# Editing a nanobody against ribulose-phosphate 3-epimerase

The target is ribulose-phosphate 3-epimerase: MGMQVIPAINTISFGEAERQIKQAAEFSNWIHIDVVDGVFAPNVTWGAPEELKLLVASGQPLVANFEIHLMVENPEQVLKSWLEAGLPNEALAKAGAKRIIVHLEAMQDPAYILETCKNYEAEAMLAINPETPTDNLMPYLHEFKYCQTLAVSPGLAGQQFQKPVLEKIKFLRQKFPDVKIEVDGGINLETAKLCKDAGADIIVSASYVFGSPDPKGAYEELVKATSD

The starting nanobody, numbered sequentially along its chain: EVQLVESGGGLVQPGGSLRLSCAASGFTFFIYGMSWVRQAPGKGLEWVATINHLGNRIDYVDSVKGRFTISRDNAKKSLYLQMNSLRAEDTAVYYCAKGYGRIGEFDYRGQGTLVTVSS

In silico complex, binder last:
């Protein structure tokens, strides 16, 4: 299995986020959390690091790694709060935020993002919106070893996959063979296969998984569709 | 190894101009903000100016606003400080520093270059 599938949480309330996180942890080692501030994109999601911190601290989590997708105007200002929210307080099994995704379009201090993520033993991933060309991303990929090509406008779940992103994936795969490429937005069985064929390493799915009456089954279908 | 090499200091009359340069090596210059700091004789370090990695966010200590201009050339891995309308109180050793921000952000700096403003 060469491609990773990550279920994504894009909810307005903590109650629904908690329910989906607990459900996703039963079938996936990684969970993607969308955080939207209403400024970078027009909607607002649940995005309270303190509530995630309480959830992580209270449970018997399996090894659940979180990636936090910051669709926010000032990611540097909230970065540390999210990194701290995902870490356990003790030397027990590590669970928590293992990846932070910031947008190129909002980033003001890449060295701070890279150094802070490194200090928390987390990966820094640099995302671009559909309209942002790969030329703007390329200079940063000597330092950021993970990138995301967003295939829908930032914010709302359930948007249609924008097929031109496939050319971005192919270009990045060819130009940067060692960089991990994540695709987020509009993922279903067909678009997952297209992303795999284009050279993506990771796909993220919210509505296909949680819009199903059987989220585990839907997740497993995505895994099967992207397996050889 | 991080290396910062300042140059361009010298003796200048009040109202004169100097351009300081800093050559950087040993780190990925493009992703770091950079700063100038100075130390007047018998005094502590004073932050002078800072510039982010793209050069589109810049700030200065109030005493030099309108007189000094910080800039960078990422292709040449170089930082600059254009100093105009120099005053006696600008006399100091000037240091290039790796880091964006003000006091307490300077984990590395070079040997410095002396600027003396005197009649």
């Amino acid at each position: 299995m060469g491609m990773q599938v990550i279920p994504a949480i894009n909810t307005i309330s903590f109650g629904e986020a908690e329910r989906q996180i607990k459900q996703a942890a039963e079938f996936s080692n990684w969970i993607h959390i969308d955080v939207v501030d209403g400024v970078f994109a027009p909607n607002v999601t649940w995005g309270a690091p303190e509530e995630l911190k309480l959830l992580v601290a209270s449970g018997q989590p399996l090894v659940a790694n979180f990636e936090i997708h910051l669709m926010v105007e000032n990611p540097e200002q909230v970065l540390k709060s999210w990194l701290e929210a995902g870490l356990p307080n003790e030397a027990l099994a590590k669970a928590g935020a293992k990846r932070i995704i910031v947008h190129l379009e909002a980033m003001q201090d890449p060295a701070y993002i890279l150094e802070t993520c490194k200090n928390y033993e987390a990966e820094a991933m640099l995302a671009i919106n559909p309209e942002t060309p790969t030329d703007n991303l390329m200079p940063y990929l000597h330092e950021f070893k993970y990138c995301q090509t967003l295939a829908v406008s930032p914010g709302l779940a359930g948007q249609q996959f924008q097929k031109p992103v496939l050319e971005k994936i192919k270009f990045l795969r060819q130009k940067f063979p060692d960089v991990k490429i994540e695709v987020d937005g509009g993922i279903n069985l067909e678009t997952a296969k297209l992303c795999k064929d284009a050279g993506a390493d990771i796909i993220v799915s919210a509505s296909y998984v949680f819009g199903s009456p059987d989220p585990k089954g839907a997740y497993e279908e995505l895994v099967k569709a992207t397996s050889d | 190894e991080v290396q910062l090499v300042e140059s361009g200091g010298g003796l200048v009359q009040p109202g004169g101009s100097l351009r300081l340069s800093c050559a950087a090596s040993g780190f990925t210059f493009f992703i770091y903000g950079m700063s100038w700091v100075r130390q007047a004789p018998g005094k502590g370090l004073e932050w002078v100016a800072t510039i982010n990695h793209l050069g589109n966010r810049i700030d200065y200590v109030d005493s030099v606003k309108g007189r000094f201009t910080i800039s960078r050339d990422n292709a040449k891995k170089s930082l600059y400080l254009q100093m105009n309308s120099l005053r006696a109180e600008d006399t100091a050793v000037y240091y290039c520093a790796k880091g964006y921000g003000r006091i307490g952000e300077f984990d590395y700096r070079g040997q410095g270059t002396l600027v003396t403003v005197s009649s």

All structures and effects of edits here are computed predictions, not measurements.

## The CDR1 loop

We begin with F30Y. Predicted call: it sharply reduces binding. The binder's Phe30 rests against target Pro139 and Tyr140, while the mutant has no reliable docked position. Tyrosine adds only a hydroxyl, which may be awkward to bury against those rings.

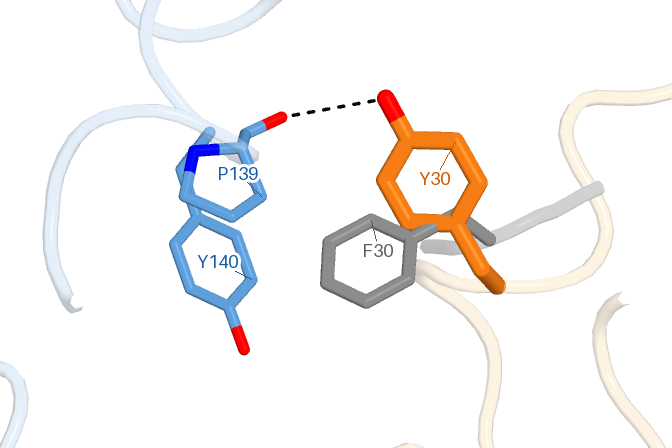
F30Y beside target Pro139 and Tyr140, with the old side chain gray, the new one orange and target residues blue. Each close-up shows one of several predicted models, with close polar atoms joined by dashes; the discussion ignores those that don't recur across predictions.

Taken as a pair, I31L/I103L may well bind more tightly than the parent, the prediction says. Like Ile31, binder Leu31 touches target Pro110 and Glu143 and shares a backbone hydrogen bond with Ala111, but it trades packing against Ala111 for Tyr140. Binder position 103 makes no lasting contact either way.

Elsewhere, binder Gly33 gains a backbone hydrogen bond to target Asp109, and binder Asn52 and His53 gain contacts with target Gln108. Binder Thr28 lets go of target Glu143, and binder Arg57 loses its hydrogen bond to target Gln108. Leucine's different branching may reseat the loops, though neither edit can be credited alone. This mutant becomes the parent.

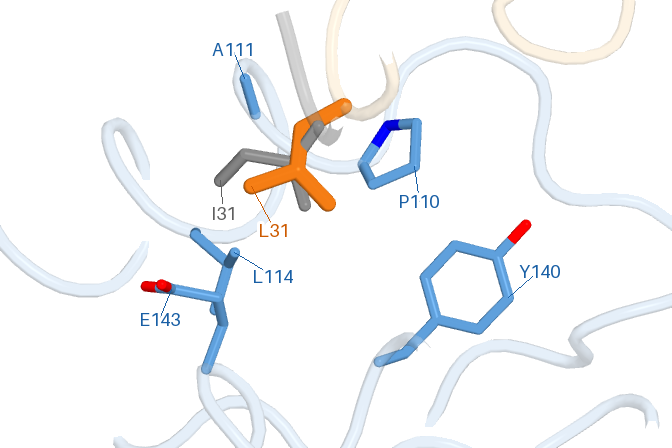
I31L with target Pro110, Ala111, Leu114, Tyr140 and Glu143.

The note on F30I: it seems to hurt predicted binding badly, leaving no dependable pose. A branched isoleucine may be a poor substitute for the flat ring lying against target Pro139 and Tyr140.

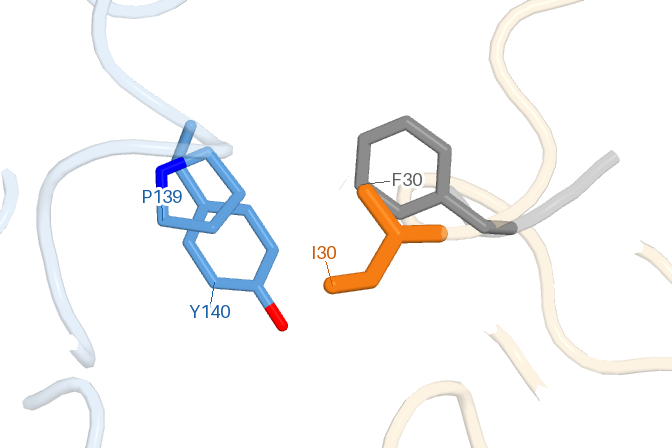
F30I with target Pro139 and Tyr140.

## The CDR3 loop

Per the model, G99K probably lowers affinity a great deal. Binder Gly99 only grazes target Asp109, and the mutant cannot be placed with confidence. Lysine might look attractive beside an acid, but there may be no room for it.

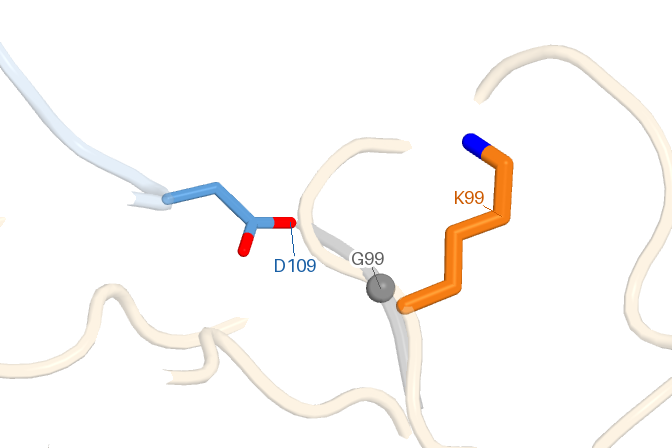
G99K laid onto the parent's pose, beside target Asp109.

R102G may render the binder far weaker than the parent, whose modelled pose gives way to an uncertain one. Binder Arg102 has no consistent partner on the target, so contacts don't explain this. Its charge might suit the acidic surface, or glycine might loosen the loop.

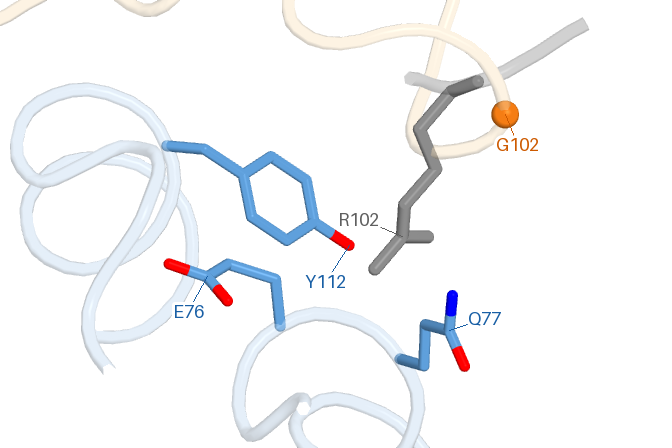
R102G with target Glu76, Gln77 and Tyr112.

For Y100D, the computed verdict is strongly detrimental. Binder Tyr100 lies against target Gln108 and Asp109, with its backbone hydrogen-bonded to the latter. The mutant finds no convincing fit, plausibly because aspartate removes a broad ring and puts one negative charge beside another.

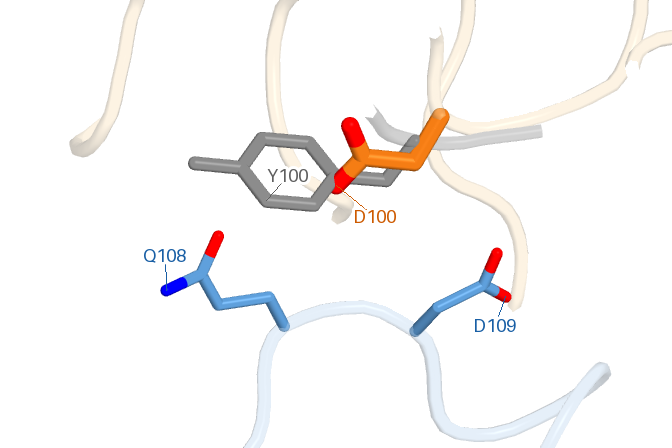
Y100D with target Gln108 and Asp109.

## CDR2 and its neighbours

Next comes H53F/G101R. Predicted call: it greatly reduces binding, with no trustworthy pose. Binder His53 nestles among target Met107, Gln108, Pro110 and Tyr140, hydrogen-bonding to Tyr140 and the Gln108 backbone. Binder Gly101 has no regular contact. Phenylalanine gives up side-chain hydrogen bonds and arginine may crowd CDR3, but this mutant cannot separate the two.

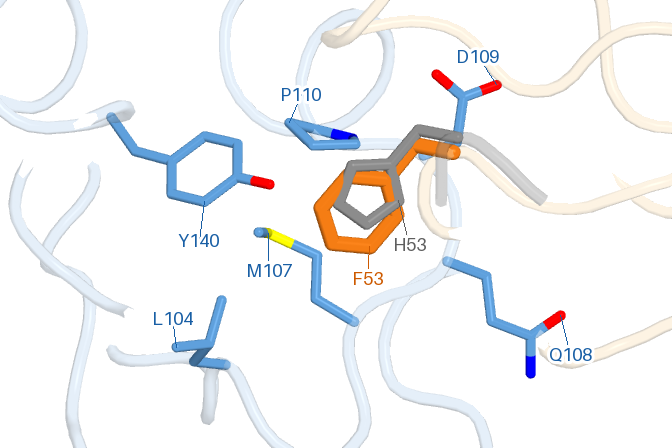
H53F with target Met107, Gln108, Pro110, Tyr140 and their neighbours.

Taken alone, I58T may well bind more tightly than the parent in the model, and it is carried forward. Neither side chain keeps contact with the target, so contacts offer no explanation. A more polar residue may simply suit this part of the nanobody.

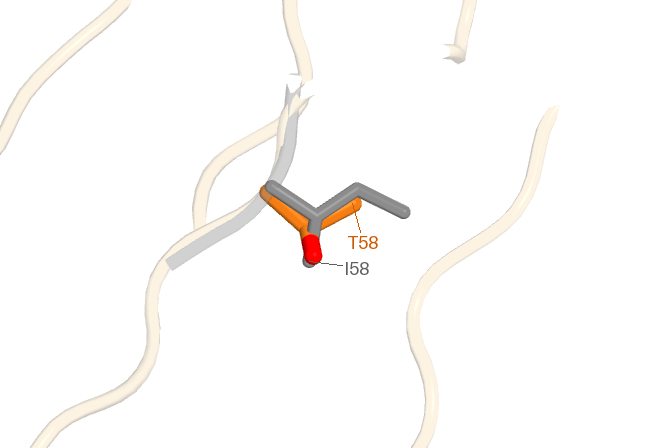
I58T, with no target residue near enough to draw.

## Aromatic side chains in CDR1 and CDR3

The note on Y32L/R57T: it seems to hurt predicted binding severely. Binder Tyr32 leans on target Ala111 and hydrogen-bonds to Glu115, whereas leucine merely brushes target Asp109 and Ala111. Binder Arg57 forms a salt bridge with target Glu73 and touches Gln108, and threonine keeps only the latter contact. Either lost link to a glutamate could matter.

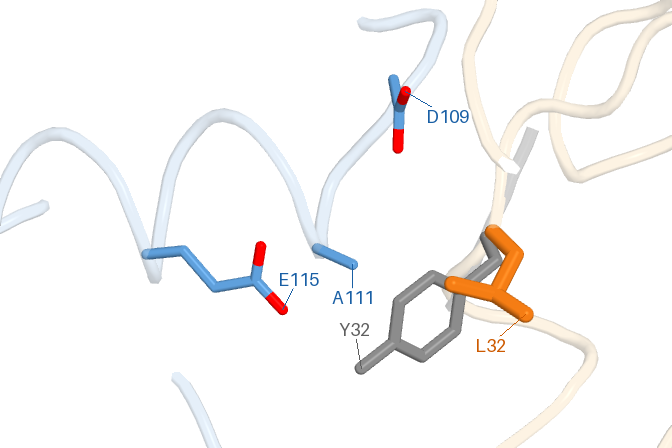
Y32L with target Asp109, Ala111 and Glu115.

F30I returns, now on the parent carrying Thr58, and per the model it probably lowers affinity steeply. This time isoleucine does reach target Pro139 and Tyr140, as phenylalanine does, but its neighbours shift. Binder Leu31 swaps target Tyr140 for Leu114, and binder Thr28 regains its hydrogen bond to target Glu143. Binder Gly33 and Asn52 lose their holds on target Asp109 and Gln108, respectively. The cost may therefore lie in how the loops sit.

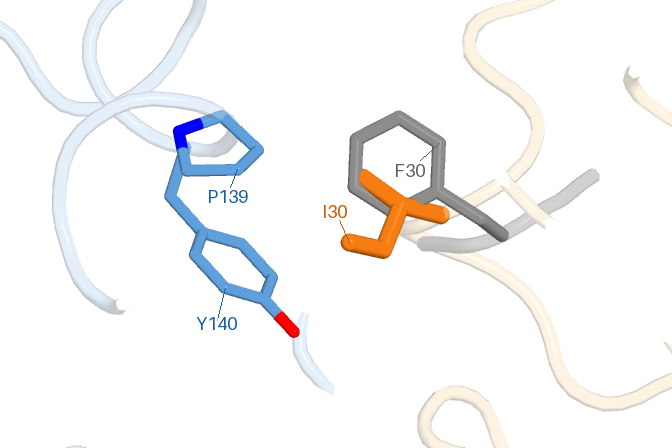
F30I with target Pro139 and Tyr140.

Y100R may leave the binder with far lower predicted affinity than the parent. Tyrosine's contacts with target Gln108 and Asp109 give way to an unresolved pose. Since both charges fare poorly here, the ring's shape probably matters more than charge pairing.

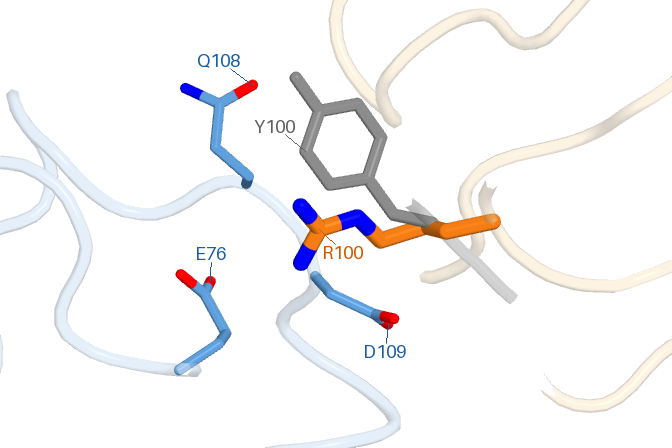
Y100R with target Glu76, Gln108 and Asp109.

For Y32S, the computed verdict is beneficial, and it becomes the parent. Serine only skims target Asp109 and Ala111, giving up tyrosine's hydrogen bond to target Glu115. That glutamate now forms a salt bridge with binder Lys98, and binder Leu31 settles against target Ala111. Meanwhile, binder Phe30 comes away from target Pro139 and Tyr140.

A small polar side chain may give the lysine room to reach its partner. Leucine at this position came paired with R57T, so it offers no clean comparison.

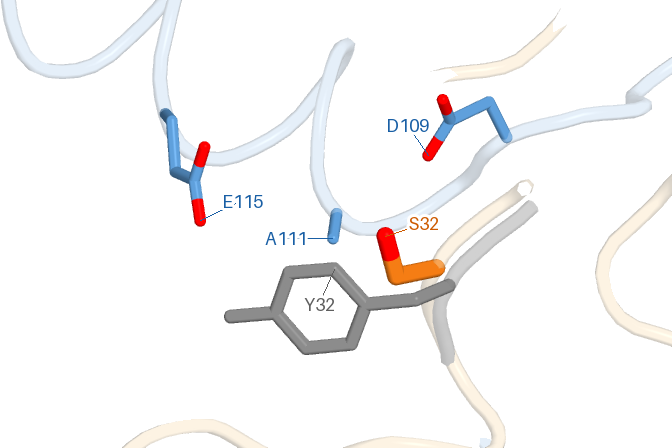
Y32S with target Asp109, Ala111 and Glu115.

## Around binder position 57

Now we look at H53F/R57K. Predicted call: it does essentially nothing to binding, so the parent stays. Binder Phe53 keeps histidine's packing partners and the backbone-to-backbone bond with target Gln108, but loses the side-chain hydrogen bonds. Binder Lys57 loses the salt bridge to target Glu73 and sits loosely by Asn74 and Gln108. This tolerance hints that G101R was the earlier problem, although the parent has changed since.

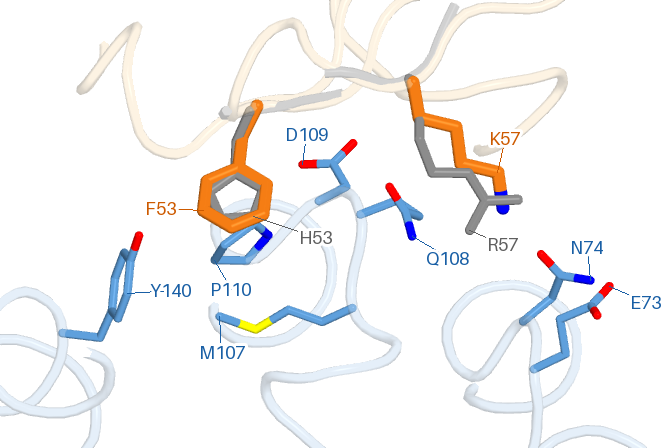
H53F/R57K with target residues including Glu73, Asn74, Gln108 and Tyr140.

Taken together, R57K/L103D may well bind as tightly as the parent in the model, and neither edit is kept. Here binder Lys57 holds the salt bridge to target Glu73 but loses the packing against Gln108. Binder Leu103, which in this parent rests on target Glu76 and Tyr112, becomes an aspartate with no stable contact. Those leucine contacts appear dispensable.

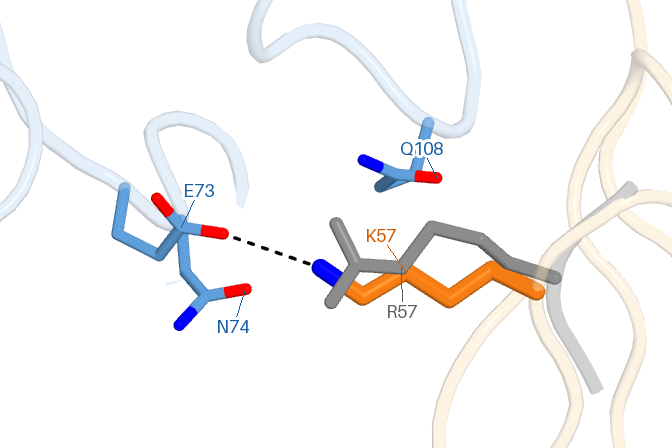
R57K with target Glu73, Asn74 and Gln108.

R57Y may render the binder much weaker than the parent, according to the prediction. Tyrosine still meets target Gln108 but cannot form the salt bridge with Glu73. Binder Leu31 also loses its packing against target Ala111, as does binder Leu103 against target Tyr112. Lysine is tolerated even without a steady bridge, so positive charge or flexibility may count for more than that one bond.

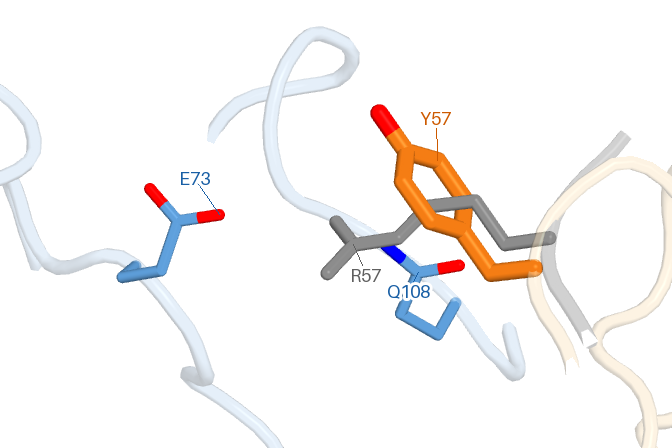
R57Y with target Glu73 and Gln108.

## What this target wants from a binder

The best design carries I31L/Y32S/I58T/I103L and is predicted to bind far better than the start, with a confidently modelled interface.

Its sequence: EVQLVESGGGLVQPGGSLRLSCAASGFTFFLSGMSWVRQAPGKGLEWVATINHLGNRTDYVDSVKGRFTISRDNAKKSLYLQMNSLRAEDTAVYYCAKGYGRLGEFDYRGQGTLVTVSS

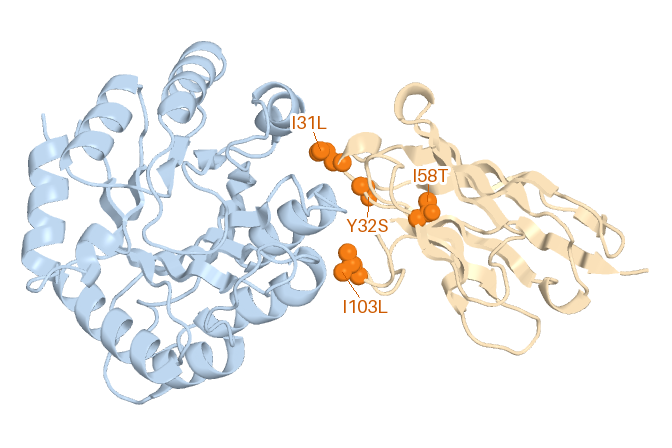
The final complex, with the target pale blue, the binder pale orange and side chains that differ from the start as orange spheres.

The predictions favor a binder that grips the target's Met107 to Ala111 stretch through both packing and backbone hydrogen bonds. Binder Leu31, Gly33, Asn52, His53 and Tyr100 carry this core. The favored design has an aliphatic side chain at 31, a hydrogen-bonding amide at 52 and rings at 53 and 100, with the polarity of 53 apparently optional.

Around that core, the predictions favor positive charges facing glutamates: binder Arg57 opposite target Glu73, and binder Lys98 opposite target Glu115, seemingly helped by a small serine at binder position 32. Threonine is preferred to isoleucine at 58 despite making no steady contact, while 103 looks forgiving.

On the binder, the predictions argue against charge at 100, bulk at 99 and neutral replacements at 57, and they cast doubt on arginine at 101. They also favor keeping Phe30 and Arg102. Neither makes a steady contact in the final complex, yet replacing them in earlier parents sharply lowers predicted binding.